# Fitting a minibinder to a nucleotidyltransferase domain

The surface this binder covers is made of a helix, a neighboring stretch of strands and loops rich in acidic residues, and the target's N-terminal tail. It belongs to a polymerase beta nucleotidyltransferase domain-containing protein from Eubacteriales.

Target sequence: MAMFKYKKVDHDVLSNIPGLIEKLSSDSEIAAIYLFGSYAEGKQNINSDIDLAILLVMEFPADRYLEKKLDLLALAVSELKTDEVDLVILNQAPVTLTYQVFCKGKLLWGKKEQKGWRVSFQASAYDRYFDFKPVEKIFHEGMIRRIREGRFGG

The starting minibinder, 92 residues long: MKISRRRLRRRRRLFKEVRQQFESQPKDDFKDHEELIEAMQKFEAAMTSINEEAMKKSLEKLVELVEKNDDDPAVKNLKKALKLYKFMLENN

Predicted complex (target, then binder):
């Protein structure tokens, strides 16, 4: 039985990325492609996944997200010659993951005609992240201050 | 086991999405509905226990049931998913 032969047979995932991008760039439903995670940060090791994030066009049908994710993951696995790939659709991703992709990831390719959508999506993701984060931070700081004041009897 | 627990967990989570989408569809027009759900649950359990032989056996059953229902749109996503999981097991 072959044992991760794509993973174990001199696989160089980075060298296969240009071919994957070329194929994905012909897909009218894709607006942008990002690399994130350990490979984007230069912290990868032999067991690291390739983490890809895909932004689809703004009006992508909600009932097709799973189908699209499966198609794109299958293509990525095939082109990168490894099953050590994780792929997320940014349109559905949690705000914290989306923020991480924009802050620590790398834009591999963006469709010229979709730049307006991509920039708008990114701005919205930052707005959602910082709106949530400041409230959480204020709540935690207030709780700690009350604990310290009670300890010394005020 | 050659596949990492983290990668297998992600693949199991993805397969659960496929099963849940299948379960959300009307069952009154699909003869093998209960048998297919059972086979999907067995495959998920095999991934949870990291049991490669159980994964292969349950995957073969899934392929059989999907091919028996090849023209039914209800199995469209399952058909696509099975290609990915076949690749995963053949290269494990």

All structures and outcomes here come from computation, not from measurement. Each mutant carries substitutions in the binder and is compared with the template, the best design so far. Binder helices 1 and 4 face the target.

## The termini and the two facing helices

Problem: Would K2R+E17D leave the binder holding the target any differently from the template?

Solution: No, predicted binding is essentially the same. Binder Lys2 only grazes target Phe4, and arginine finds no lasting partner. The shorter Asp17 gives up a salt bridge to target Lys69, which suggests that bridge is dispensable.

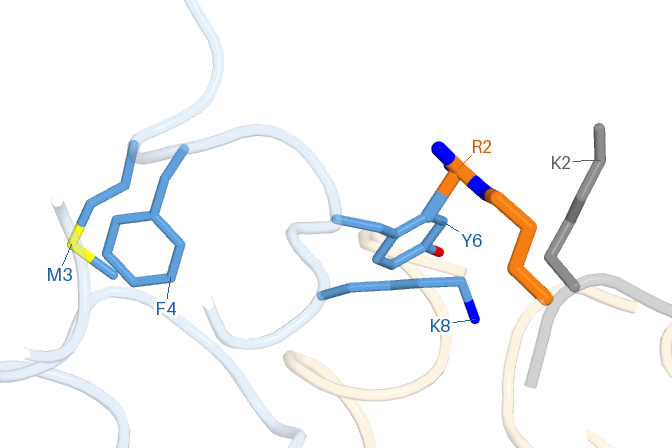
K2R near target Phe4 and Tyr6, with the old side chain gray, the new one orange and target residues blue. Dashes in these pictures mark polar contacts in a single prediction; some don't hold up in repeat predictions, and the text doesn't count them.

Problem: Is L14G+N91R an upgrade over the template?

Solution: No, it is a predicted downgrade. Glycine removes helix 1's Leu14 from target Lys69 and Leu70, and binder Val18 also loses Leu70. Arg91 picks up target Tyr6. The lost hydrophobic packing is the likelier cause, and glycine also tends to destabilize helices.

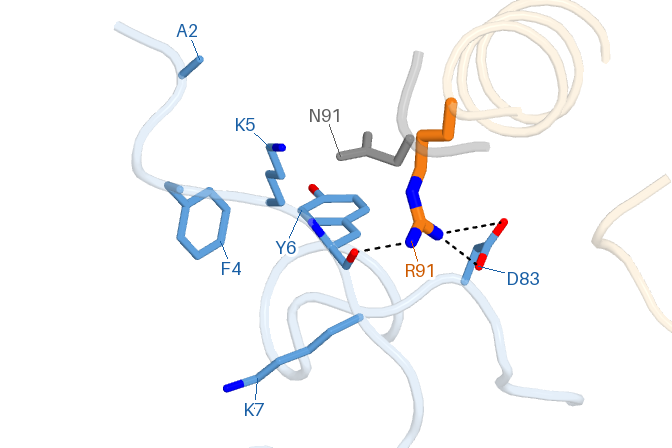
N91R beside target Lys5, Tyr6 and Asp83.

Problem: Does K80V+N92V hurt binding?

Solution: Yes, modelled binding suffers. Lys80, on helix 4, lies across target Leu70 and forms salt bridges with Glu67 and Asp71. Valine keeps some packing but has no charge to offer, a plausible reason for the drop. Val92 also lets go of target Phe4.

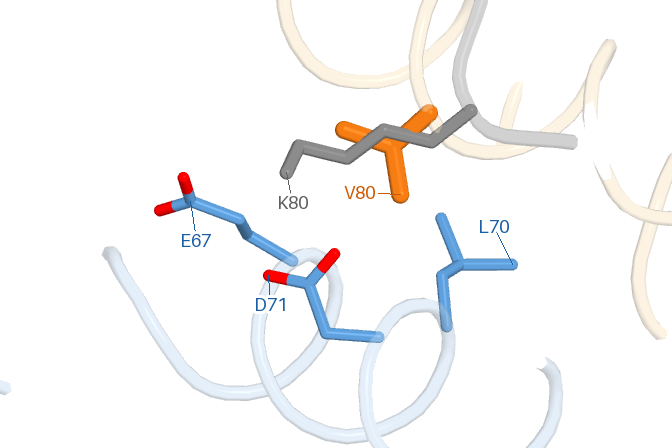
K80V among target Glu67, Leu70 and Asp71.

Problem: What does R11L+L89V do to affinity?

Solution: Nothing meaningful, by prediction. Leucine cannot make Arg11's hydrogen bonds to the backbone of target Asp83 and Val85, and position 89 stays off the interface. The binder shifts and sheds some packing, but its Arg6 and Arg10 form salt bridges with target Glu84, perhaps compensating.

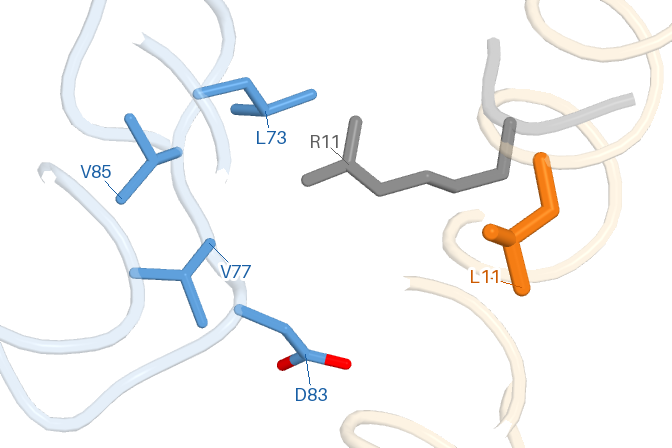
R11L near target Leu73, Asp83 and Val85.

Problem: How would binding shift if the binder took on K2N+N92A?

Solution: It is not expected to shift. Both ends of the binder lose their contact with target Phe4, so that contact seems to contribute little.

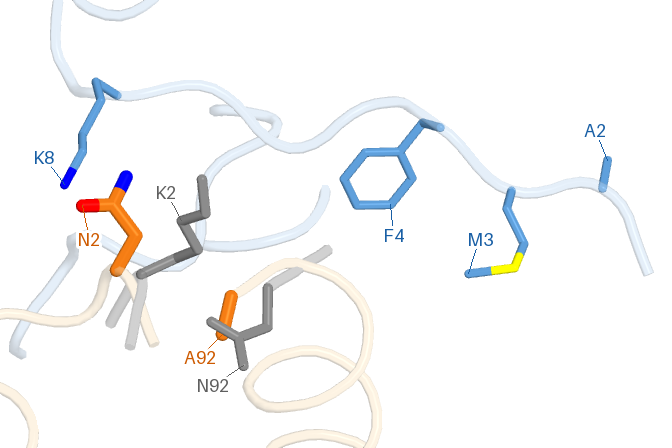
N92A and K2N near target Met3 and Phe4.

Problem: Would I3N+F87Y make the binder hold on any differently?

Solution: No, the prediction is about level. The binder shifts, and Asn3 trades packing on target Phe4 for a brush with Asn47. On helix 4, Tyr87 keeps the phenylalanine's contact with target Val77 but loses Asp83.

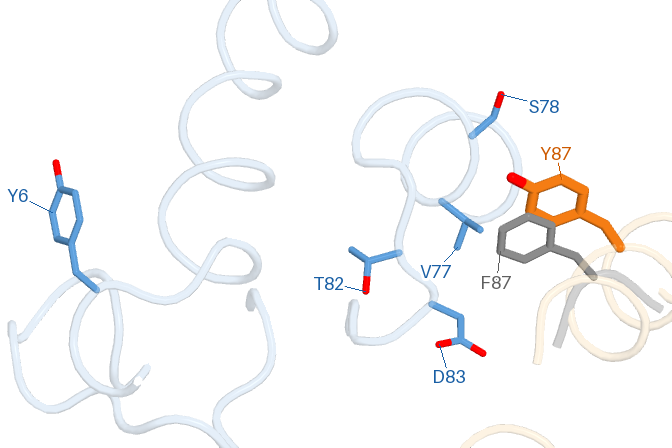
F87Y beside target Val77, Thr82 and Asp83.

## Along the target helix

Problem: Is V18I+L84Y an upgrade?

Solution: No, it is a computed downgrade. Ile18 keeps target Leu66 but loses Leu70. Tyr84 leaves target Leu73 to rest against Ala74 and hydrogen-bond to its backbone. The binder shifts, rearranging its arginine contacts and pulling its Leu14 off target Lys69. A new hydrogen bond may be poor payment for that packing, though either substitution could be responsible.

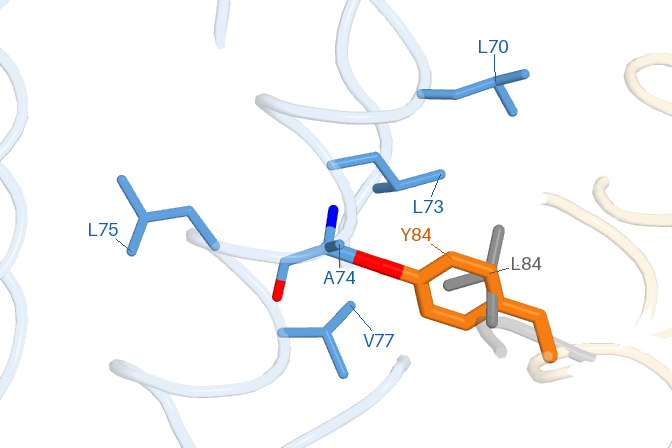
L84Y near target Leu70, Leu73 and Ala74.

Problem: Does R6S+Q21V cost any binding?

Solution: No, it is predicted to be neutral. Binder Arg6 makes only glancing contact with target Asn47, so serine has little to lose. Val21 sits against target Leu66 as glutamine does. Binder Glu17 again loses its salt bridge without evident harm.

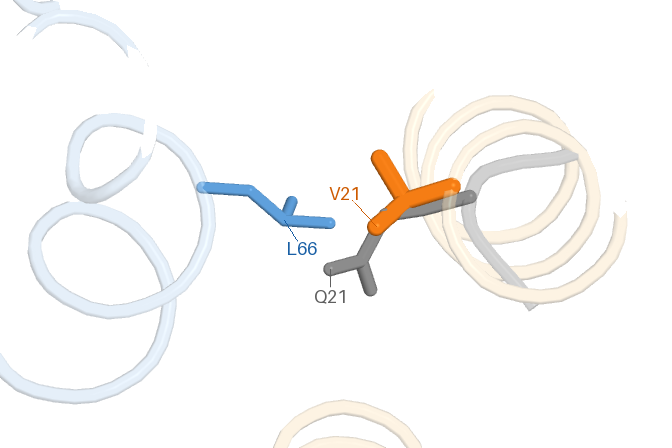
Q21V next to target Leu66.

Problem: What does R6A+L84F do to affinity?

Solution: Predicted affinity holds steady. Ala6 is out of contact, while Phe84 keeps target Leu73 and reaches Val77. Binder Arg7 and Arg11 also pick up target Asp49, yet the extra contacts bring no clear gain. An aromatic ring can evidently fit at position 84.

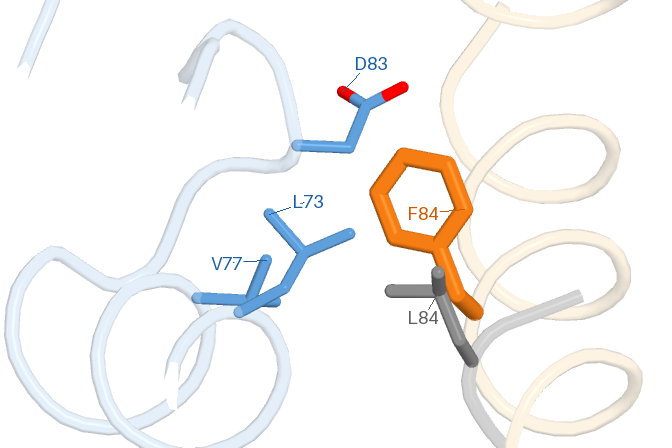
L84F beside target Leu73 and Val77.

Problem: How would binding shift with R10N+L84I?

Solution: It is predicted to strengthen, and this mutant becomes the template. Asn10 gives up salt bridges to target Asp49 and Asp86. Where Leu84 meets only target Leu73, the beta-branched Ile84 nestles against Leu70, Leu73 and Ala74. That fuller hydrophobic fit is an appealing explanation, but neither substitution is tested alone, and binder Asn92 also gains a hydrogen bond to target Asp83.

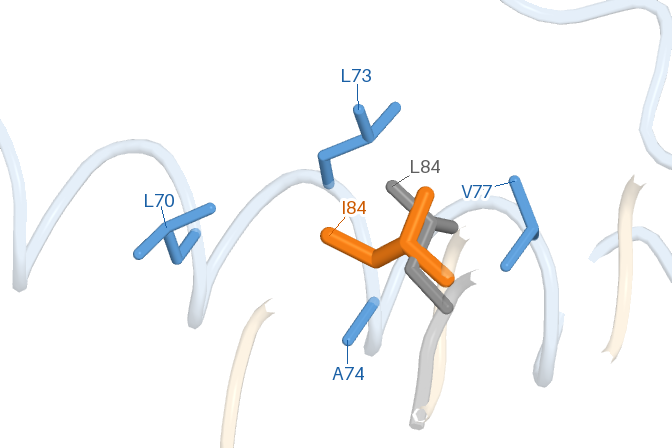
L84I among target Leu70, Leu73, Ala74 and Val77.

Problem: Would K2Y+K80D bind any differently from the new template?

Solution: Yes, more weakly in the model. Tyr2 just skims target Tyr6. Asp80 forfeits lysine's packing and salt bridges and puts a negative charge close to target Asp71, and the binder shifts. Together with the valine mutant, this suggests position 80 needs a positive charge.

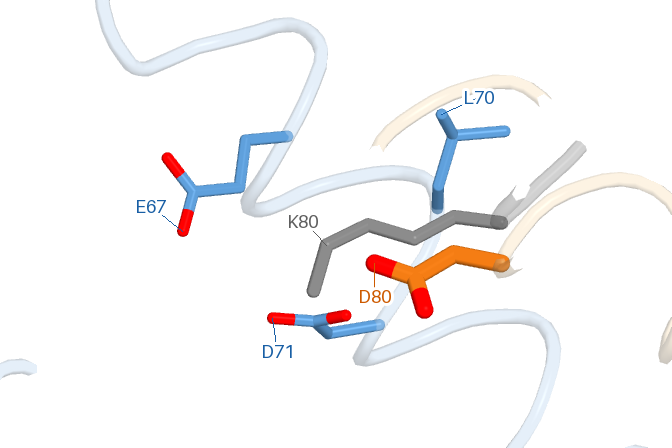
K80D facing target Glu67, Leu70 and Asp71.

Problem: Is N77W+A81W an upgrade?

Solution: No, it is a predicted sideways move. On helix 4, Trp77 adds target Leu66 to its contacts with Glu67 and Leu70, while Trp81 meets Leu70 just as alanine does. Binder Arg7 and Arg11 lose salt bridges to target Asp83, possibly offsetting any benefit.

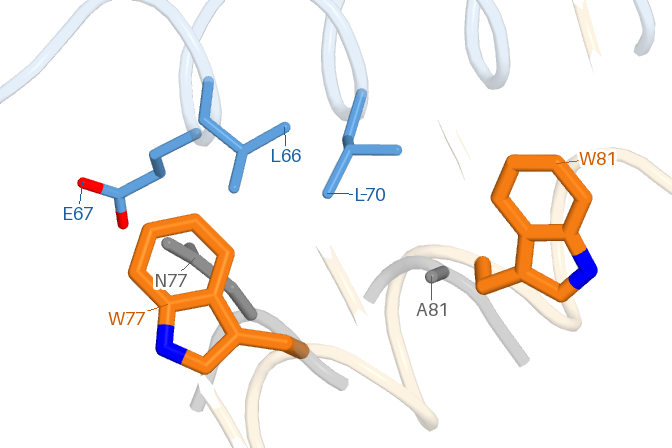
N77W and A81W over target Leu66, Glu67 and Leu70.

Problem: Does E17V+A81L hurt binding?

Solution: Yes, predicted binding suffers badly. Val17 still touches target Leu66, and Leu81 still touches Leu70. Elsewhere, binder Arg7 and Arg11 lose polar contacts with target Asp83, and binder Leu14 loses target Lys69. These changes do not explain so large a drop, and bulk at 81 is no simple answer, since tryptophan is tolerated in the previous mutant.

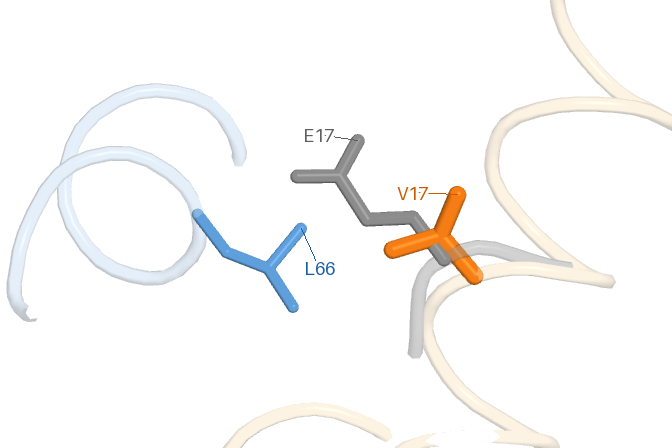
E17V next to target Leu66.

## The acidic patch and the periphery

Problem: What does R6K+R7V do to affinity?

Solution: It raises predicted affinity, and this mutant becomes the template. Binder Arg6, at this point, forms salt bridges with target Asp49, Asp51 and Asp86; lysine keeps those to Asp49 and Asp51. Val7 drops arginine's salt bridges but still rests against target Asp49 and Glu84. Meanwhile, binder Ile3 settles on target Asp83, and binder Ser4 hydrogen-bonds to target Glu84. A smaller residue at 7 may let the N-terminus sit closer, although the two substitutions cannot be separated.

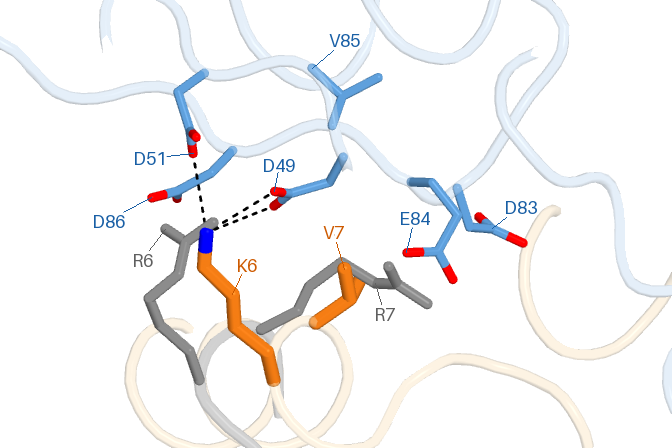
R7V and R6K near target Asp49, Asp51, Asp83 and Glu84.

Problem: How would binding shift with E52L+K79R?

Solution: It would probably stay put, the model says. Neither position 52, on helix 3, nor position 79, on helix 4, makes lasting contact with the target before or after.

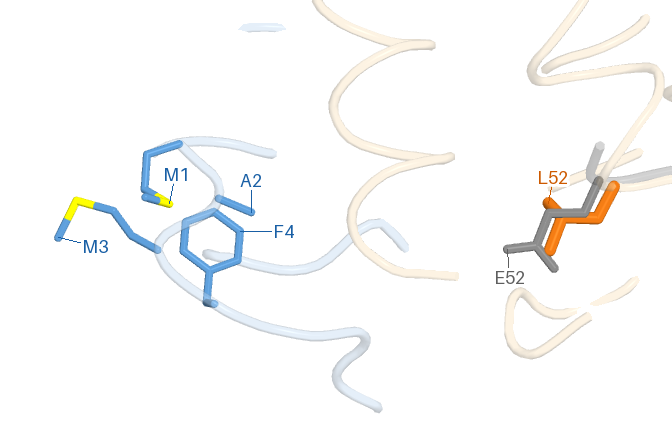
E52L with target Met1, Ala2, Met3 and Phe4.

Problem: Would V7A+N91M bind any differently from the template?

Solution: No, computed binding is much the same. Ala7 only brushes target Asp83 and Glu84, and binder Lys6 loses its bridge to target Asp51. Met91 abandons asparagine's contact with target Lys5 and its hydrogen bond to Asp83. Valine's own packing therefore seems inessential.

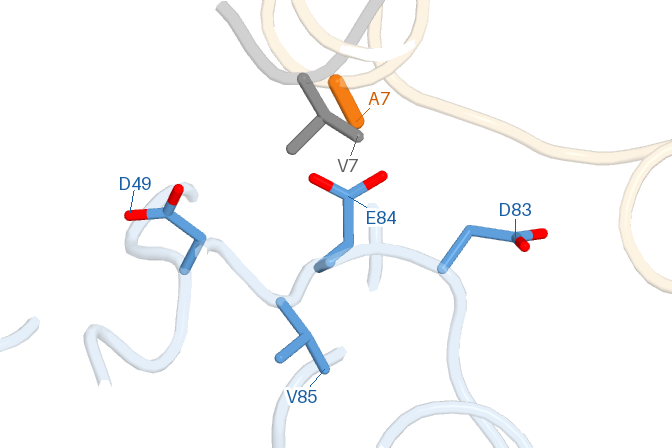
V7A near target Asp49, Asp83 and Glu84.

## The complete interface

The best design carries R6K+R7V+R10N+L84I. It is predicted to bind better than the starting design, and its interface is modelled with confidence.

Its sequence: MKISRKVLRNRRRLFKEVRQQFESQPKDDFKDHEELIEAMQKFEAAMTSINEEAMKKSLEKLVELVEKNDDDPAVKNLKKALKIYKFMLENN

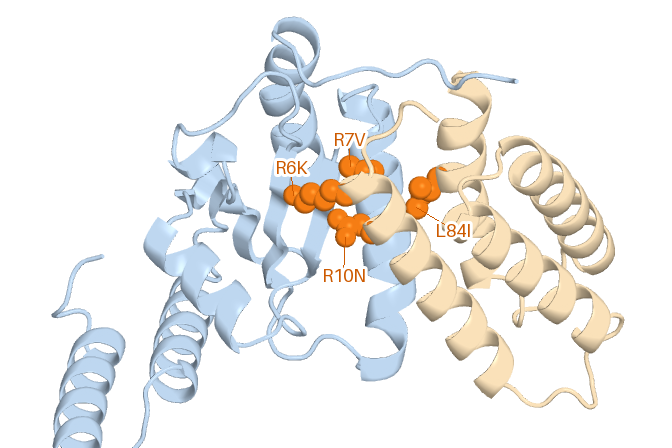
The final complex, with the target pale blue, the binder pale orange and side chains that differ from the start as orange spheres.

The predictions favor hydrophobic cover for the target helix. Binder Leu14, Val18 and Ala81 gather around target Leu70, Ile84 spans Leu70, Leu73 and Ala74, and Phe87 covers Val77. At binder position 80 they favor lysine, long enough to cross target Leu70 and charged to pair with Glu67 and Asp71.

At the acidic patch, more arginine is not necessarily better, as both predicted gains come from mutants that remove some. The favored arrangement has binder Lys6 paired with target Asp49 and Asp51, a small residue at 7, asparagine at 10, and Ser4 hydrogen-bonded to target Glu84. Binder Arg11 grips the target backbone, though it appears replaceable in the starting design.

The predictions argue against valine or aspartate at 80 and glycine at 14, and against the pairs V18I+L84Y and especially E17V+A81L. Because every mutant carries two substitutions, each preference for a single position remains an inference.